An isoleucine sat in a loop near the C-terminal end of our target, alongside a proline and close to a patch of helices bearing both greasy and charged side chains. That target was the CRISPR-associated endoribonuclease Cas2 from Methanospirillum, and facing it was a helical minibinder of 73 residues. Every structure and every verdict on binding here was predicted by computer, and none was measured.

The target sequence: MLAWILYDITEDKIRNKIAALCKDYGFVRYQKSVFCGETEDRILKILVSKISDVMLAAEEKEDSVLIFTVCDTCMKNRLEVGKKLDPDSFKIPRLIIIG

The starting binder: SSERYTRILVGQIMYMLDQGASYDEILAVLDALQRAYDDEYNRRRGGSPERQQALREAFASARRLVEGLKAAQ

The two are predicted to dock like this:
Amino acid sequence: MLAWILYDITEDKIRNKIAALCKDYGFVRYQKSVFCGETEDRILKILVSKISDVMLAAEEKEDSVLIFTVCDTCMKNRLEVGKKLDPDSFKIPRLIIIG
Amino acid sequence: SSERYTRILVGQIMYMLDQGASYDEILAVLDALQRAYDDEYNRRRGGSPERQQALREAFASARRLVEGLKAAQ
């Protein structure tokens, strides 16, 4: 399943930590404060927990993170203006790293 | 970039989870894979230092993910 992570974080240090967590979990940056990635429930639950820990330490009540999943049909029916999205760019490769 | 290799390793983690591997088994596989790539890099002709650094970073990211799963159980 694809998950989308959107955030509005005040402090640069905290924002960089959130971005680093998303990257560690195989998510790809789509926009400045938007990540998307193929995931599964166990992995997503831990990522959400780690994000929550970072946000709690920051104690910024104006900060927010929105996380939701999108089914394949909903992605296919998307409307686009401007630069076109490539949904395959967010999928997790199933190939072994070849050196 | 390390992010591409990280996503490949996340795919391997997801596959092993689906096959019922324990977190310790997954960590052992990541260690064995990293050792194999380090050995290949250390051969006389060696690969790109930039690619090797990206691989090391990707393995570190993958390890953090699996350690997170293990700590939450």

At the outset, the binder's first helix lay against that isoleucine, Ile92, and its second reached the target's tail around Ile97. Its third covered the target's Asp24, Tyr25, Ile43 and Ile46. This design was our initial baseline.

We began with L9Y/L17E, and the modelled interface deteriorated. The binder's Leu9 had rested on the target's Ile97, and Leu17 on its Arg42. Glutamate might have paired with that arginine, but no reliable pose emerged, and either mutation could have been responsible.

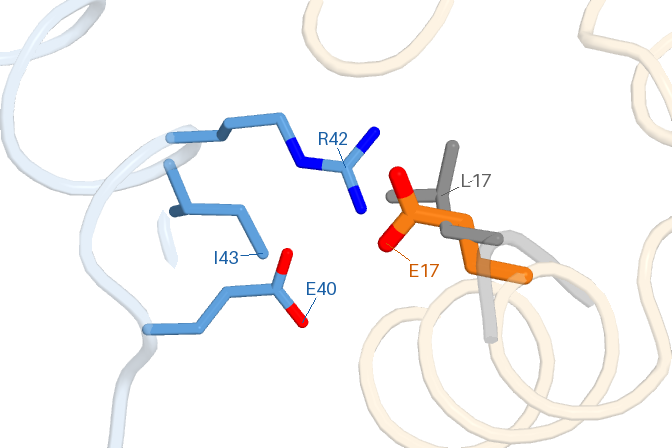
L17E beside the target's Glu40, Arg42 and Ile43, with the old side chain gray, the new one orange and target residues blue. Each close-up shows one of several predicted models, with close polar atoms joined by dashes; a bond that most other predictions lack is treated as absent in the text.

With E3Q/R51H, the modelled interface held steady, so the baseline stayed. Gln3 still lay against the target's Lys23, trading a salt bridge there for a hydrogen bond to the backbone of its Phe27. The binder's Arg51 had only grazed the target, and histidine found no lasting contact.

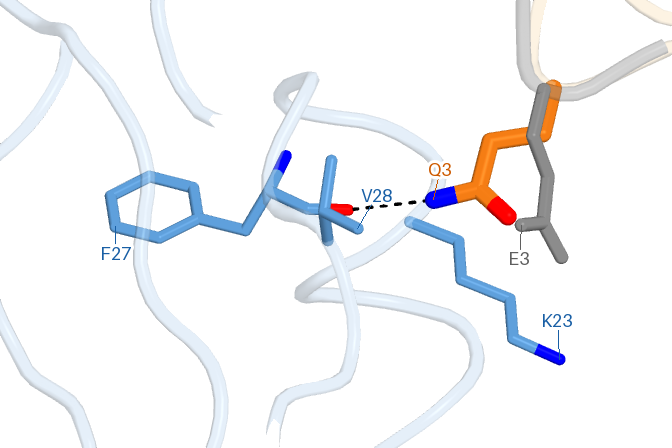
E3Q with the target's Lys23, Phe27 and Val28.

L17R/G68I made the modelled interface deteriorate sharply, leaving no dependable pose. Arg17 would have brought positive charge up to the target's Arg42, while Ile68 added bulk where glycine had skimmed the target's Ile46 and Lys50. Repulsion and crowding were both plausible causes.

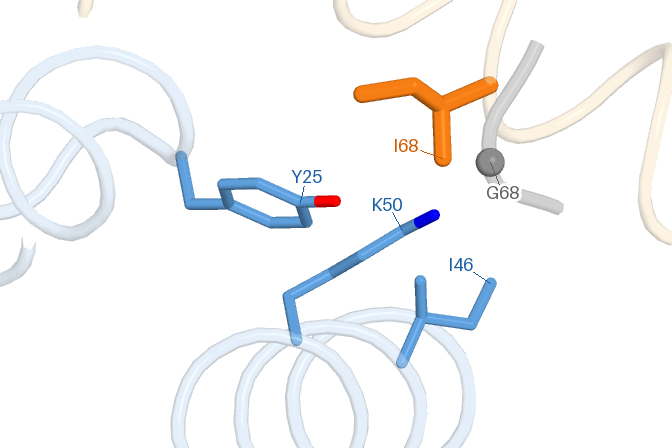
G68I with the target's Tyr25, Ile46 and Lys50.

Next came Q19D, under which the modelled interface deteriorated. Neither side chain touched the target consistently, so the contacts offered no explanation.

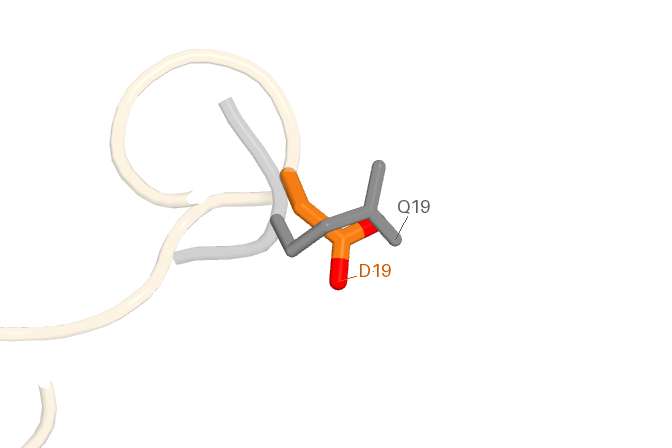
Q19D, with no target residue near enough to draw.

R7L brought a steep deterioration of the modelled interface. The binder's Arg7 had lain against the target's Gly26, Val28 and Ile92 while hydrogen bonding to the backbone of Ser89 and Lys91. Leucine has neither the reach nor the side-chain donors for that job, which probably explained why the binder could no longer be placed with confidence.

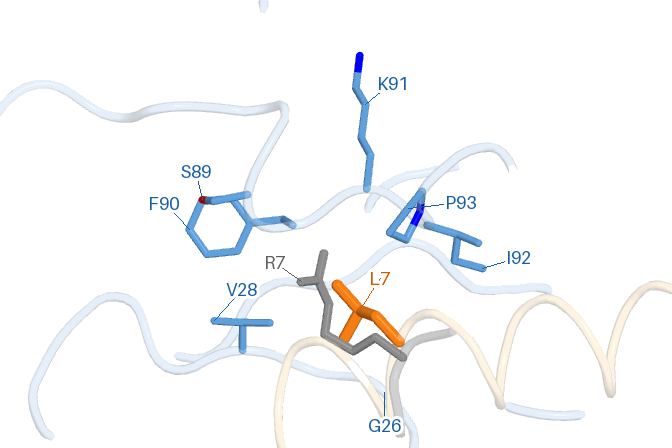
R7L among the target's Gly26, Val28, Ser89, Lys91 and Ile92.

For L17W/Y37I, the modelled interface deteriorated badly, and the pose became uncertain. A large ring replaced the leucine beside the target's Arg42. Meanwhile, the binder gave up Tyr37, which had lain along the target's tail and hydrogen bonded to its Ile98 backbone. The two effects could not be separated.

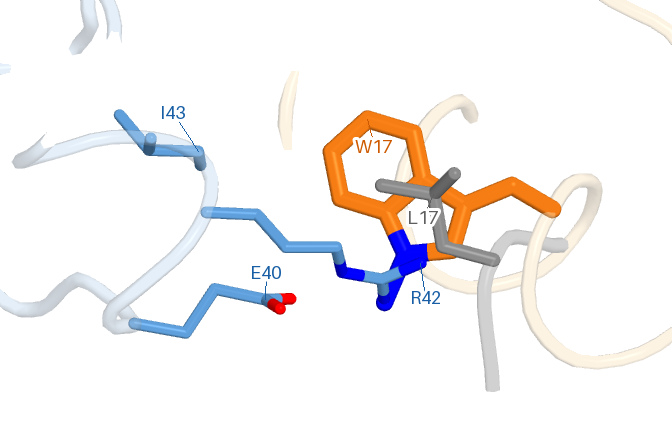
L17W near the target's Glu40, Arg42 and Ile43.

R51T left the modelled interface essentially unchanged, and we kept the baseline. Threonine lost the arginine's faint touch on the target's Gly99, again suggesting that this position contributed little.

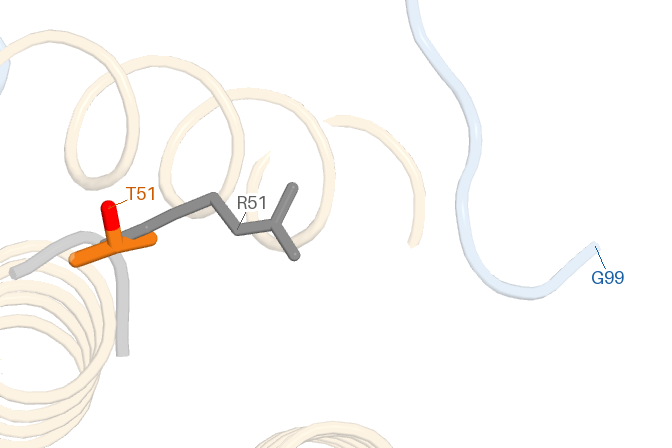
R51T and the target's Gly99.

With V10W, the modelled interface deteriorated severely. The binder's small Val10 had sat against the target's Ile92. No convincing pose survived, presumably because an indole ring needed more room than that spot offered.

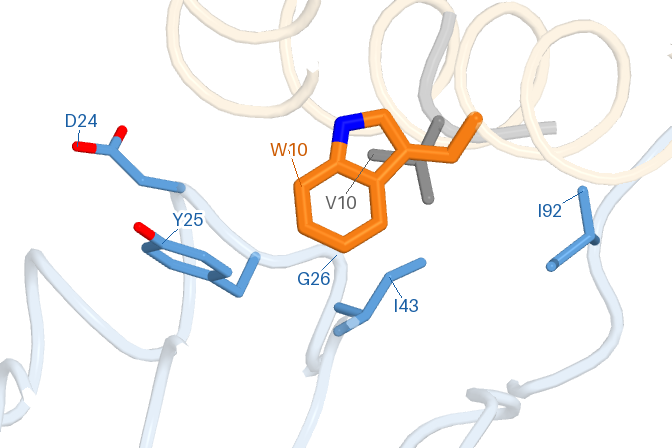
V10W amid the target's Asp24, Tyr25, Gly26, Ile43 and Ile92.

Then came L9N, and the modelled interface improved, giving us a new baseline. Asparagine abandoned the leucine's contact with the target's Ile97 and made no stable one itself. Elsewhere, however, the binder's Arg7 and Gln12 gained hydrogen bonds to the target backbone at Gly26 and Ile97 respectively, and its Tyr15 met the target's Ile96. The benefit seemed indirect, perhaps from a resettling of the tail.

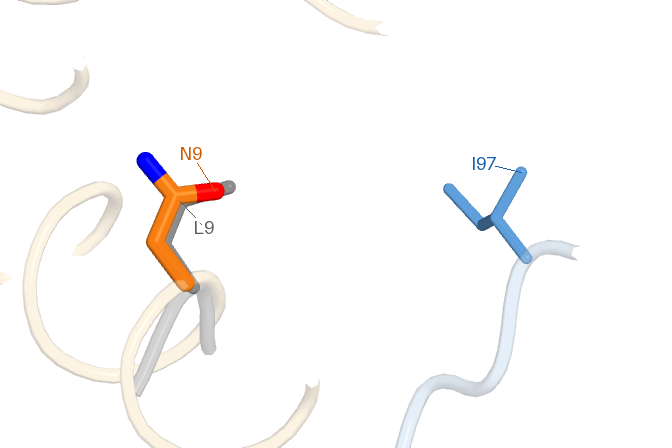
L9N beside the target's Ile97.

On that background, V10A/Y15F caused the modelled interface to deteriorate greatly, with no trustworthy pose. Alanine trimmed the side chain facing the target's Ile92, and phenylalanine removed the hydroxyl from the ring on its Ile96. Lost packing at position 10 was a reasonable suspect, though it was not tested alone.

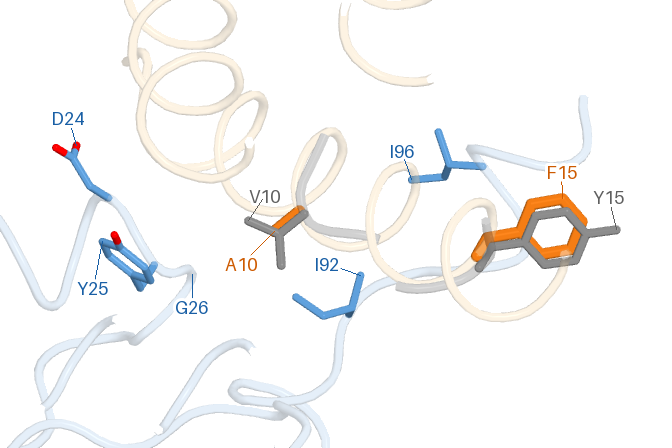
V10A/Y15F with the target's Tyr25, Gly26, Ile92 and Ile96.

The modelled interface deteriorated heavily with M14F. Phenylalanine kept the methionine's contacts with the target's Thr39 and Ile92, and even added Ile43. But the binder's Gln12 and Leu33 let go of the target's Ile97, and its Leu69 left Ile46. Despite some new contacts elsewhere, the rigid ring may have shifted the binder unfavorably.

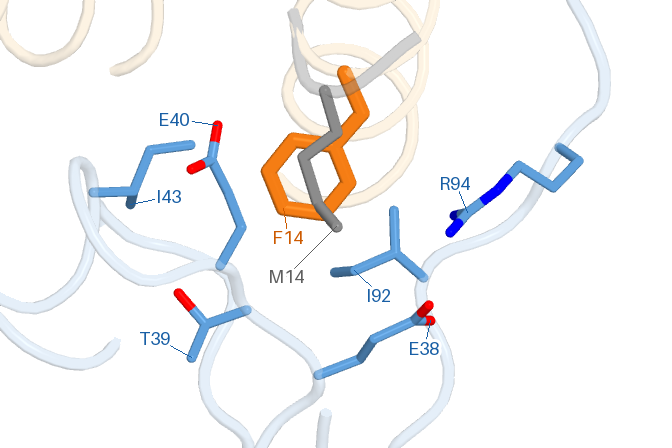
M14F among the target's Thr39, Glu40, Ile43, Ile92 and Arg94.

R7M/L17I also produced a large deterioration in the modelled interface, and no credible pose. Methionine is long, but could not replace Arg7's hydrogen bonds to the target's Gly26, Ser89 and Lys91. That echoed the earlier leucine result, although the branched isoleucine beside the target's Arg42 may have contributed.

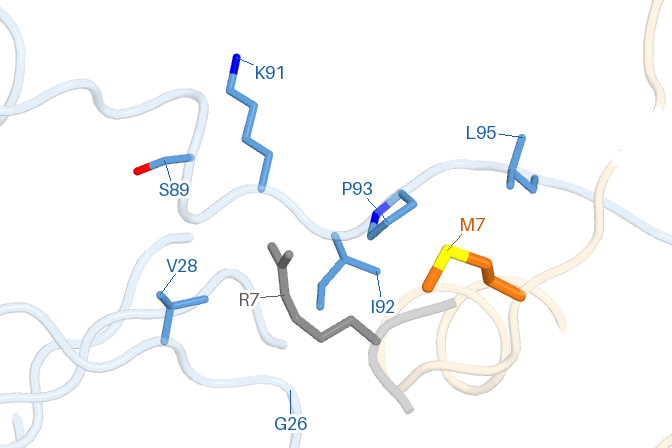
R7M, laid onto the earlier design's pose, with the target's Gly26, Ser89, Lys91 and Ile92.

Under R7Q/G11L, the modelled interface deteriorated drastically and the binder's placement was unresolved. Glutamine can donate hydrogen bonds, but is shorter than arginine and uncharged. Leucine added a side chain where Gly11 had brushed the target's Ile92, Pro93 and Arg94. Either might have unseated the helix.

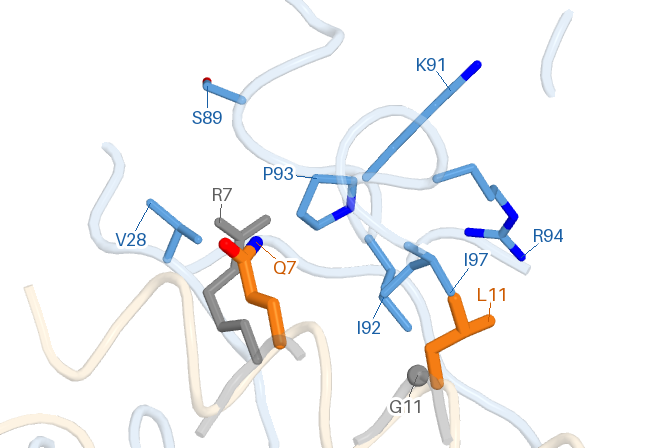
R7Q/G11L with the target's Ser89, Lys91, Ile92, Pro93 and Arg94.

With Y15N/L33R, the modelled interface improved, and both mutations joined the baseline. Position 15 exchanged packing on the target's Ile96 for a hydrogen bond to its Arg94, while Arg33 touched Ile97 as leucine had. The binder's Met14 now also met that target arginine, and its Asp18 formed a salt bridge to it, although Gln12 lost its hydrogen bond. Gathering partners around Arg94 plausibly helped, but neither mutation could take sole credit.

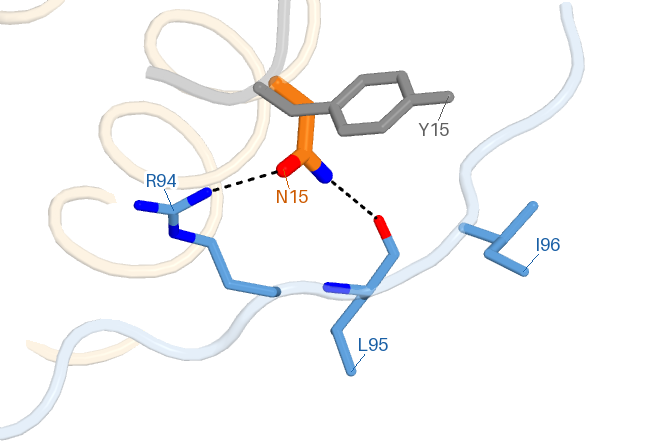
Y15N with the target's Arg94, Leu95 and Ile96.

L17M improved the modelled interface and was carried forward. Methionine preserved the leucine's contact with the target's Arg42 and extended to Ile43. A flexible, unbranched chain apparently suited this spot. The glutamate, arginine, tryptophan and isoleucine tried here had all come with second mutations, so their own effects remained unknown.

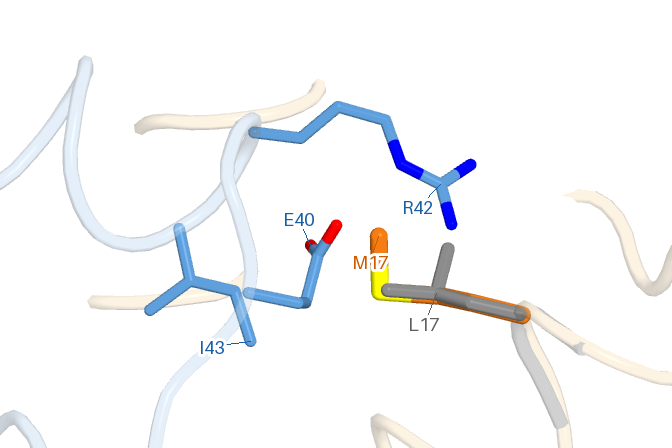
L17M against the target's Glu40, Arg42 and Ile43.

After T6V/S61A, the modelled interface improved, and the pair entered the baseline. Both positions still leaned on the target's Asp24, but each had shed a hydroxyl, which cost Ser61 its hydrogen bond. With the binder's Arg64 already pairing with that aspartate, small nonpolar neighbors may have sufficed, and alanine generally favors a helix. The contacts alone did not explain the gain.

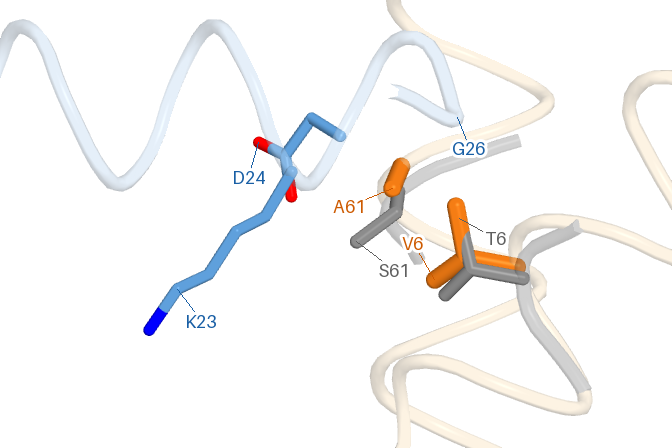
T6V/S61A with the target's Lys23, Asp24 and Gly26.

M14D made the modelled interface deteriorate dramatically. By now the binder's Met14 touched the target's Thr39, Glu40, Ile43, Ile92 and Arg94. Aspartate formed a salt bridge to Arg94, but surrendered the packing and put negative charge near Glu40, while the binder's Arg7 lost its hold on Gly26's backbone and on Ile92. Taken with phenylalanine, this suggested a need for both nonpolar character and flexibility.

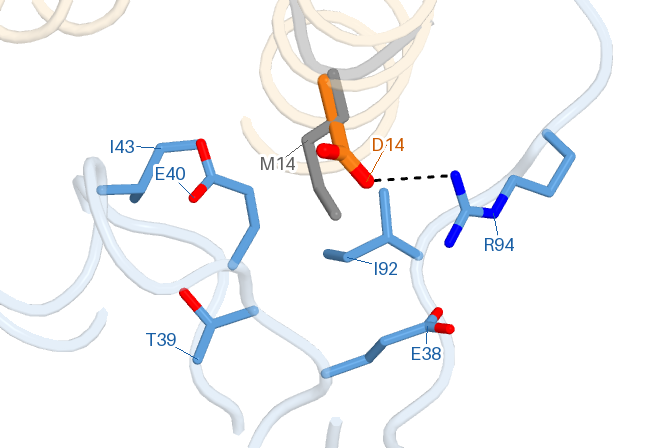
M14D among the target's Thr39, Glu40, Ile43, Ile92 and Arg94.

The best design therefore carried T6V/L9N/Y15N/L17M/L33R/S61A. Its modelled interface was confidently placed and greatly improved over the start.

The final binder: SSERYVRINVGQIMNMMDQGASYDEILAVLDARQRAYDDEYNRRRGGSPERQQALREAFAAARRLVEGLKAAQ

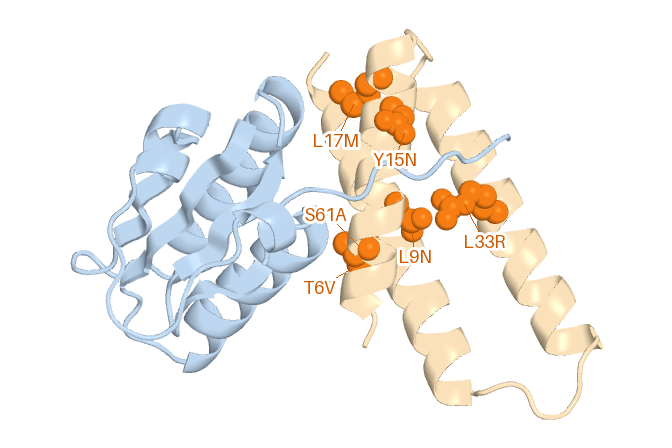
The whole final complex, with the target pale blue, the binder pale orange and side chains that differ from the start as orange spheres.

So what did this target want? The predictions favored a first helix seated on the target's Ile92, with arginine at binder position 7 to hydrogen bond to the loop backbone, a compact valine at 10, and flexible methionines at 14 and 17 reaching the target's Ile43. Polar partners surrounded that core in the best model: the binder's Asn15 and Asp18 for the target's Arg94, and its Arg64 for Asp24, accompanied by small nonpolar residues at 6 and 61. The binder's Leu65 and Leu69, never varied, covered the target's Tyr25, Ile43 and Ile46.

Binder positions 3 and 51 appeared tolerant, and asparagine was preferred to leucine at 9. The predictions argued against replacing Arg7, putting a bulky ring at 10 or 14, or placing aspartate at 14 or 19. More tentatively, they disfavored filling the space left by the binder's Gly11 and Gly68.